Biochemist: Which surface of the target does this antibody Fv cover? The target is U2 small nuclear ribonucleoprotein B from Giardia intestinalis, possibly just one domain of it.

Target sequence: MNMLERNGTILFSEIDDRLTSQQIREALFVACSSFGPVLRVSSNRKALRGKAFVVFLCFPDAVACAARLHGTSFLSASLNAQIV

Starting antibody: VH: EVKLHQSGAELVNPGASVKISCKAPGYIFKDYLMEWVKQRPGHGLEWIGEISSKFDYINYNEKFKDKATFTADTSSNTAYMQLSSLTSDDSAVYYCAKSQYDYWGQGTTVTVSS VL: DIELTQSPSSMYASLGERVTITCKASQDNSIYLNWFQQKPGKSPKTLIYHTDKLEDGVPSRFSGSGSGQDYSLIISSLEFEDMGIYYCLQIGPSTDTFGGGTKLELK

Predicted complex (target, then binder):
């Protein structure tokens, strides 16, 4: 099974340092869930400062989410998204 | 300086096709969505769709999926929209815009005549 | 799909008047909402992004507010250069939707 037939994971970075991990997880869960089922949102002020992972059930939903959120002011001055 | 420059006005026959270009220097072109928007007199603005080279992603408004085709040439920082099977309803001003709509092209007027 | 209803469709206002333009979404499904100004013969210009944030170079007399389904653009004291058409835009997960526009004319 190749990566295109599996879950999709996005690394978001450049997230506003003033947001708490709970604020980041809640906002990303709500926004990303509109693109498709989200399996996990991970953030941590120490290990993942300014960063968060979002895992989607379906890879195409992760692609659409990353494409539409990348470069936006959502949770950031300029949110960085990449597929990992 | 970010400046989106679109190709010039088009006068075309019904049933023909037209290809509008949007040259977008001044930022990392391939990294951001390019939006396409239609404006008819008195009808406001309609979103046609978007393209991203970074994510290999194209998304069309359902209303335009059989009308518009998006391509991009990252070597020349240029996005393209082709409109096919033109009718009088396609006569409009068409805009390109950078993601988040912080920069807009100057518009390209397409007039479909007999 | 989300529909945006702008009110009013047109209005007249006097210099110095406080102007309020509203935008109502059919669903609470937006990632955020922007406001644009378009003057005759010109491209749209972003005024407000993310509901209430002013774009650089936009005068402080403009403000935005709202949440869920109800959003407003406010001009605290109308100036002559503020005449034009104002649009809201909802950026959603799969589509962008523009409001129908509000034409603002001098009384």
């Amino acid at each position: 099974m190749n990566m295109l037939e599996r879950n999709g994971t996005i690394l978001f970075s450049e997230i506003d340092d003033r947001l708490t991990s709970q604020q980041i997880r809640e906002a990303l869960f709500v926004a990303c869930s509109s693109f498709g089922p989200v399996l996990r949102v991970s953030s941590n002020r120490k290990a993942l400062r300014g960063k968060a992972f979002v895992v989607f059930l379906c890879f195409p939903d992760a692609v659409a989410c990353a494409a539409r959120l990348h470069g936006t002011s959502f949770l950031s001055a300029s949110l960085n998204a990449q597929i990992v | 300086e970010v400046k989106l420059h679109q190709s010039g006005a088009e006068l075309v026959n019904p049933g023909a096709s037209v290809k509008i270009s949007c040259k977008a220097p001044g930022y990392i072109f391939k990294d951001y969505l390019m939006e396409w928007v239609k404006q008819r007199p008195g009808h406001g603005l309609e979103w046609i769709g978007e393209i991203s080279s970074k994510f290999d992603y194209i998304n069309y408004n359902e209303k335009f999926k059989d009308k518009a085709t998006f391509t991009a040439d990252t070597s020349s920082n240029t996005a393209y929209m082709q409109l096919s099977s033109l009718t009088s309803d396609d006569s409009a001003v068409y805009y390109c815009a950078k993601s988040q709509y912080d920069y807009w092209g100057q518009g390209t007027t397409v007039t479909v005549s007999s | 799909d989300i529909e945006l209803t702008q009110s009013p469709s047109s209005m007249y206002a006097s210099l110095g008047e406080r102007v309020t333009i509203t935008c109502k979404a059919s669903q609470d499904n937006s990632i955020y909402l922007n406001w644009f100004q378009q003057k005759p013969g010109k491209s749209p210009k972003t005024l407000i992004y993310h509901t209430d944030k002013l774009e650089d170079g936009v005068p402080s007399r403009f403000s935005g507010s709202g949440s869920g389904q109800d959003y407003s653009l406010i001009i605290s004291s109308l100036e002559f250069e503020d005449m034009g058409i104002y649009y809201c835009l909802q950026i959603g997960p799969s589509t962008d939707t523009f409001g129908g526009g509000t034409k603002l004319e001098l009384k």

Structural biologist: Mainly an alanine-rich helix and the loop after it. Numbering sequentially along each chain, with no antibody scheme, the heavy-chain loops cover target Val63 to Thr72, while the light chain reaches target Ser34 and Phe35 on another helix. Target Arg68 forms salt bridges with heavy-chain Glu50 and light-chain Asp96. Every structure here, and every gain, loss or lack of change, is computed rather than measured.

Biochemist: Taking that antibody as the reference, what happens with heavy-chain D31E and Y57F together?

Structural biologist: Asp31, in CDR-H1, grazes target His70, and Tyr57, in CDR-H2, lies against target Val63, Ala64 and Ala67. With both mutations, the modelled interface deteriorates sharply, and the antibody cannot be placed reliably. One lengthens an acid and the other removes a hydroxyl, but this candidate cannot tell us which matters.

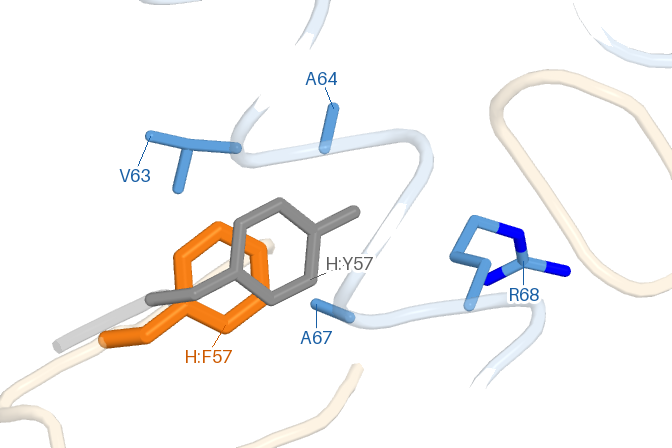
Heavy-chain Y57F is overlaid on the reference pose near target Val63, Ala64, Ala67 and Arg68, with the old side chain gray, the new one orange and target residues blue. The close-ups each come from a single predicted structure, whose polar contacts are dashed; the discussion ignores those that don't recur across predictions.

Biochemist: What about heavy-chain S99Q, in CDR-H3?

Structural biologist: Ser99 makes no consistent contact with the target. The candidate scores above the reference and replaces it. Gln99 hydrogen-bonds to the backbone of target Ala67, Arg68 and His70. Carbonyls at the end of a helix often lack partners, and glutamine probably reaches them where serine falls short.

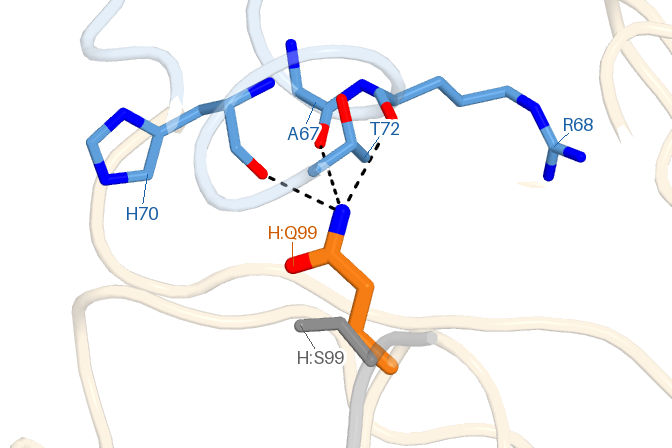
Heavy-chain S99Q is shown with target Ala67, Arg68, His70 and Thr72.

Biochemist: With Gln99 in place, how does heavy-chain Y57W fare?

Structural biologist: Tyr57 still covers target Val63, Ala64 and Ala67. Tryptophan is predicted to be very harmful, leaving no trustworthy pose. Those small side chains offer a shallow surface, and the wider indole may not fit without displacing the loop.

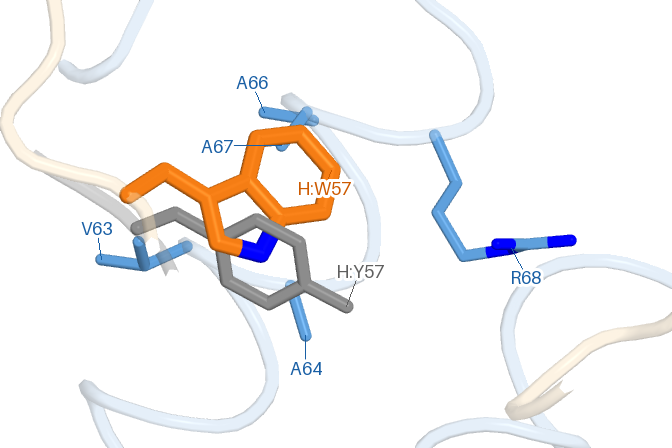
Heavy-chain Y57W is overlaid on the reference pose beside target Val63, Ala64, Ala66, Ala67 and Arg68.

Biochemist: And heavy-chain Y32L?

Structural biologist: This CDR-H1 tyrosine rests on target Gly71. The candidate is expected to be a much weaker binder, and its position on the target is uncertain. Glycine leaves the backbone exposed, which plausibly suits a flat ring better than a branched leucine.

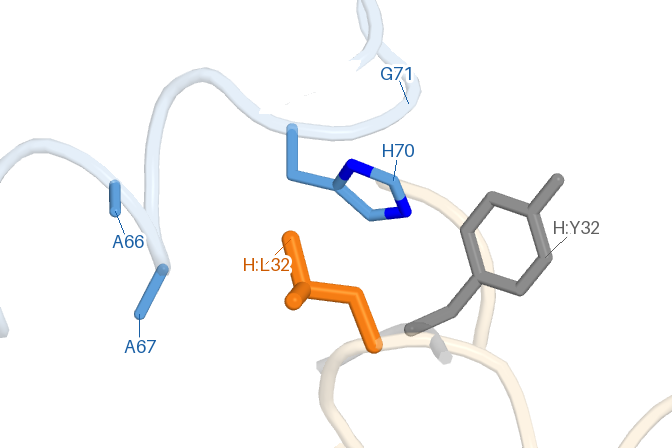
Heavy-chain Y32L is superimposed on the reference pose near target Ala66, Ala67, His70 and Gly71.

Biochemist: Suppose the mutation is heavy-chain Y57G.

Structural biologist: That removes the ring lying over target Val63, Ala64 and Ala67. It scores far below the reference, with no dependable pose. Glycine presumably uncovers the patch and loosens the loop. Since tryptophan also fares badly, the position seems to need a particular shape.

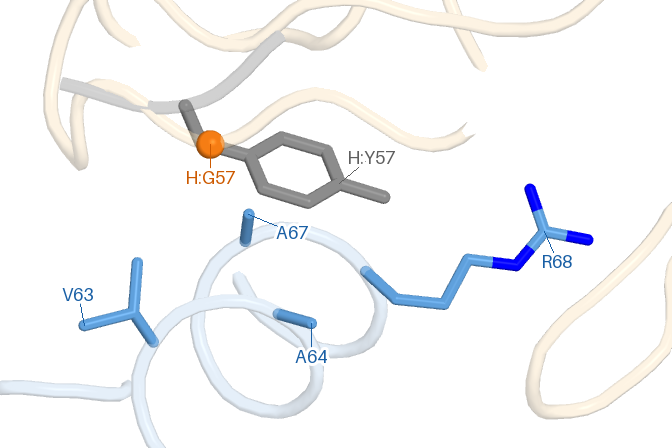
Heavy-chain Y57G is shown with target Val63, Ala64, Ala67 and Arg68.

Biochemist: What if heavy-chain F55V is paired with light-chain T95E?

Structural biologist: Phe55, in CDR-H2, nestles against target Ala66, Ala67, His70 and Ile83, while Thr95, in CDR-L3, only brushes target Arg68. The pair is predicted to be severely harmful, and no clear binding arrangement emerges. Valine may underfill the phenylalanine's site, or glutamate may crowd the acids already around Arg68. Their effects cannot be separated here.

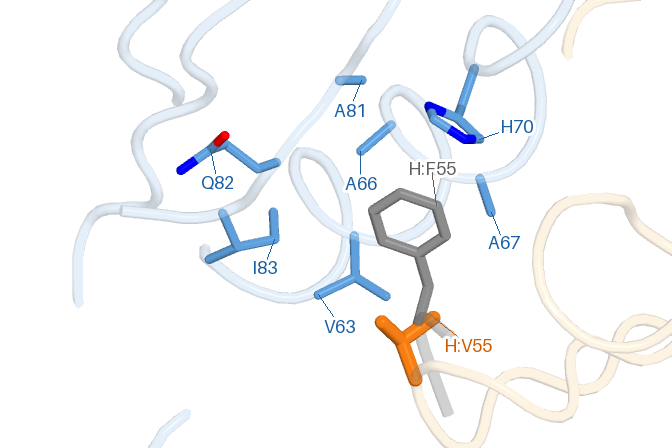
Heavy-chain F55V is overlaid on the reference pose among target Val63, Ala66, Ala67, His70, Ala81, Gln82 and Ile83.

Biochemist: How about light-chain S94Y?

Structural biologist: Ser94, in CDR-L3, makes glancing contact with target Phe35 and Arg68. The modelled interface improves, and this candidate becomes the reference. Tyr94 sits against target Phe35 and Ala64 and hydrogen-bonds to target Asp61. Tyrosine probably suits this mixed surface because its ring covers the nonpolar part while its hydroxyl reaches the acid.

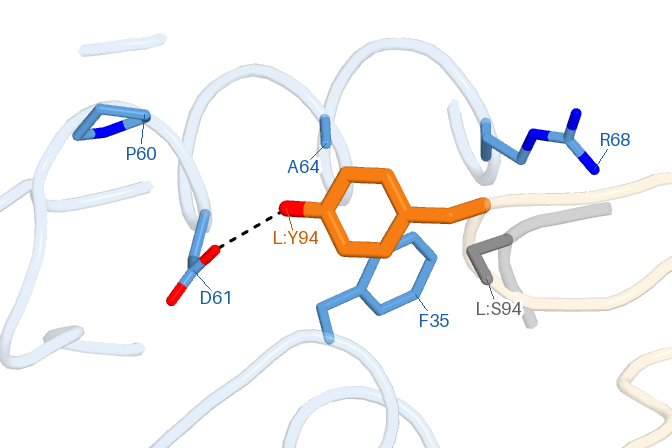
Light-chain S94Y is shown with target Phe35, Pro60, Asp61, Ala64 and Arg68.

Biochemist: Now carrying Gln99 and Tyr94, what does heavy-chain L33F do?

Structural biologist: Leu33, in CDR-H1, touches target Ala67 and Arg68. The candidate falls far below the reference. Phenylalanine touches the same residues, but hydrogen bonds disappear between heavy-chain Gln99 and the target Ala67 backbone, and between light-chain His50 and target Ser73. The extra bulk may be wedging the surfaces apart.

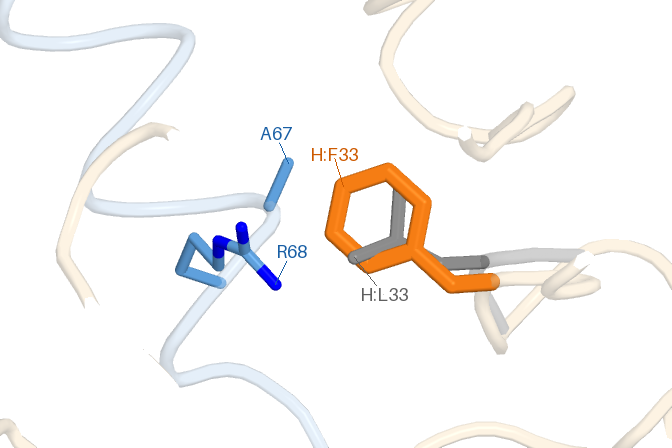
Heavy-chain L33F is shown beside target Ala67 and Arg68.

Biochemist: And heavy-chain D31V?

Structural biologist: Asp31 has only its marginal contact with target His70. With valine, we expect a far weaker binder, and the pose becomes unreliable. So slight a contact hardly explains that. Aspartate may support the loop's shape or complement the histidine electrostatically.

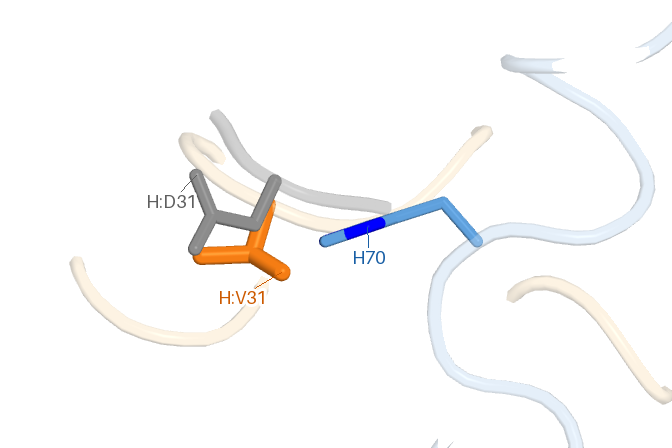
Heavy-chain D31V is superimposed on the reference pose near target His70.

Biochemist: What does light-chain L33F give?

Structural biologist: This leucine, in CDR-L1, has no regular contact with the target. The mutation is predicted to be helpful and joins the reference. Phe33 makes no regular contact either, so the contacts do not explain the gain. It might reposition the loop by filling space inside the antibody.

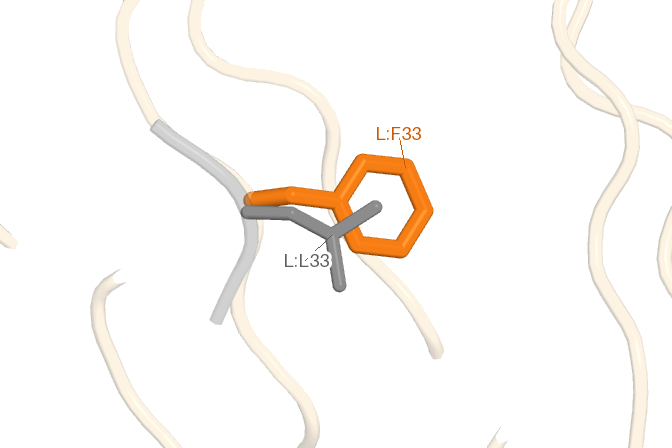
Light-chain L33F is shown, with no target residue near enough to draw.

Biochemist: From that reference, what about light-chain E55Q?

Structural biologist: Glu55, in CDR-L2, does not consistently touch the target. The mutation is predicted to be harmless, scoring about level with the reference, and is not carried forward. Glutamine also stays clear of the target, so this charge seems to matter little.

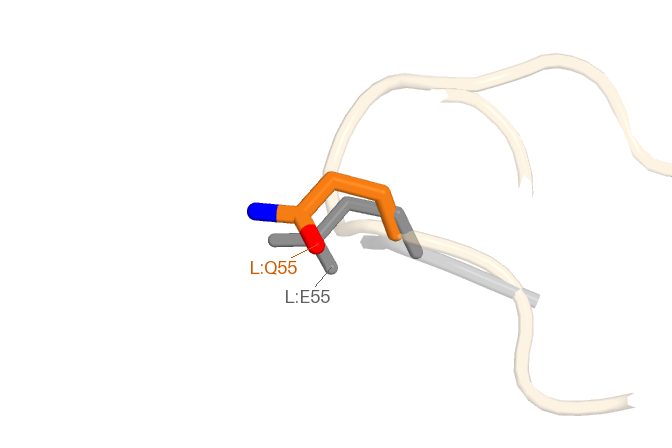
Light-chain E55Q is shown, with no target residue in drawing range.

Biochemist: How does heavy-chain F55Y compare?

Structural biologist: Phe55 here contacts target Ala66, Ala67, His70, Ala81 and Ile83. The modelled interface deteriorates badly, with no credible placement of the antibody. The added hydroxyl may lack room or a hydrogen-bond partner in this mostly nonpolar site.

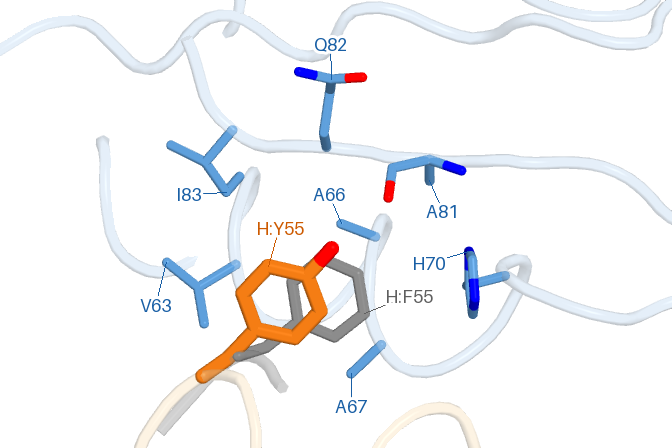
Heavy-chain F55Y is overlaid on the reference pose among target Val63, Ala66, Ala67, His70, Ala81, Gln82 and Ile83.

Biochemist: And heavy-chain D31N?

Structural biologist: Again the aspartate just skims target His70. This candidate scores below the reference. Asn31 keeps no stable contact, and the pose shifts. Asparagine preserves the shape but loses the charge, and its predicted cost is smaller than valine's, so both properties may contribute.

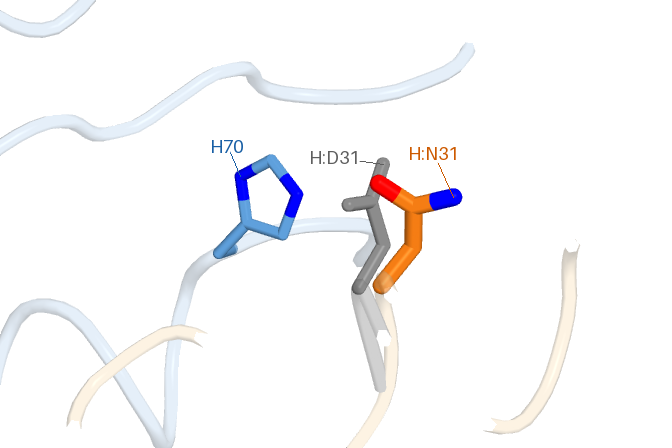
Heavy-chain D31N is shown with target His70.

Biochemist: What happens with light-chain G92P?

Structural biologist: In the current reference, this CDR-L3 glycine lightly contacts target Arg68. The candidate is expected to be a weaker binder, although Pro92 makes a backbone hydrogen bond to Arg68. The contacts do not account for the loss. A proline directly before light-chain Pro93 may restrict the loop too much.

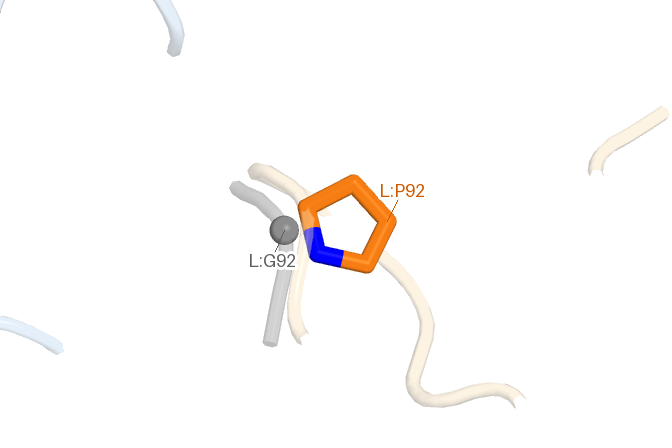
Light-chain G92P is shown, with no target residue close enough to include.

Biochemist: What about heavy-chain F55W?

Structural biologist: The phenylalanine bridges target Ala66 and Ala67 on the helix, His70 in the loop, and Ala81 and Ile83 on a strand. Tryptophan is predicted to be strongly harmful. It keeps those contacts and adds target Gln82, so touching more is not enough. Together with the tyrosine result, this suggests a site that tolerates little extra size or polarity.

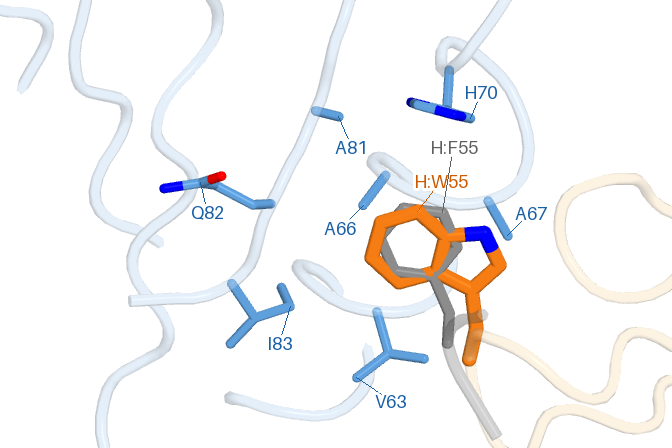
Heavy-chain F55W is shown with target Val63, Ala66, Ala67, His70, Ala81, Gln82 and Ile83.

Biochemist: And light-chain I31L together with D96M?

Structural biologist: Ile31, in CDR-L1, leans on target Phe35, and Asp96, in CDR-L3, has its salt bridge to target Arg68. The modelled interface improves, and both mutations are kept. Leu31 touches Phe35 and Arg68, while Met96 lies against Arg68. The arginine gains a salt bridge to heavy-chain Glu35, though light-chain Tyr32 loses contact with target Thr72. Arg68 may do better with nonpolar cover along its side chain and heavy-chain acids at its tip, but neither mutation can be credited alone.

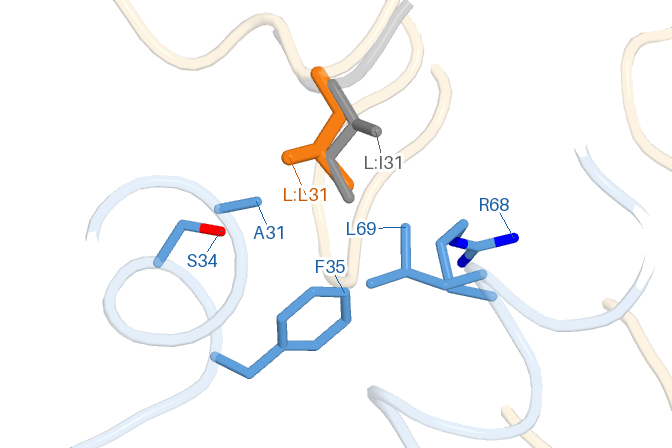
Light-chain I31L is shown with target Ala31, Ser34, Phe35, Arg68 and Leu69.

Biochemist: Which design comes out best overall?

Structural biologist: That one, with heavy-chain S99Q and light-chain I31L, L33F, S94Y and D96M. It scores far above the starting antibody, and its interface is predicted with confidence.

Final antibody: VH: EVKLHQSGAELVNPGASVKISCKAPGYIFKDYLMEWVKQRPGHGLEWIGEISSKFDYINYNEKFKDKATFTADTSSNTAYMQLSSLTSDDSAVYYCAKQQYDYWGQGTTVTVSS VL: DIELTQSPSSMYASLGERVTITCKASQDNSLYFNWFQQKPGKSPKTLIYHTDKLEDGVPSRFSGSGSGQDYSLIISSLEFEDMGIYYCLQIGPYTMTFGGGTKLELK

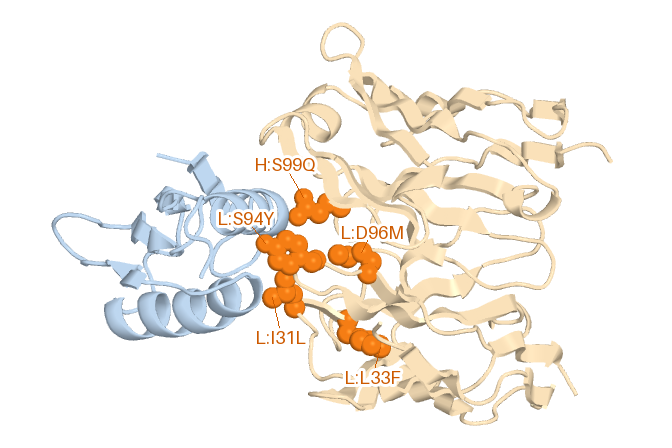
The whole final complex is shown with the target pale blue, the antibody pale orange and side chains that differ from the start as orange spheres.

Biochemist: So what does this target want from a binder?

Structural biologist: The predictions favor a mixed pocket around target Arg68, with acids at heavy-chain Glu35 and Glu50 and nonpolar walls from heavy-chain Leu33 and light-chain Leu31 and Met96. They favor a long amide, heavy-chain Gln99, for the backbone at the helix end, and a short acid, heavy-chain Asp31, which hydrogen-bonds to target His70 in the final model.

Elsewhere they favor well-fitted rings: heavy-chain Phe55 between helix and strand, heavy-chain Tyr57 along the helix, heavy-chain Tyr32 over target Gly71, and light-chain Tyr94 spanning target Phe35 and Asp61. Light-chain Phe33 appears to help indirectly.

They argue against larger rings at heavy-chain 33, 55 and 57, losing the ring at heavy-chain 32 or 57, removing the charge at heavy-chain 31, and putting proline at light-chain 92.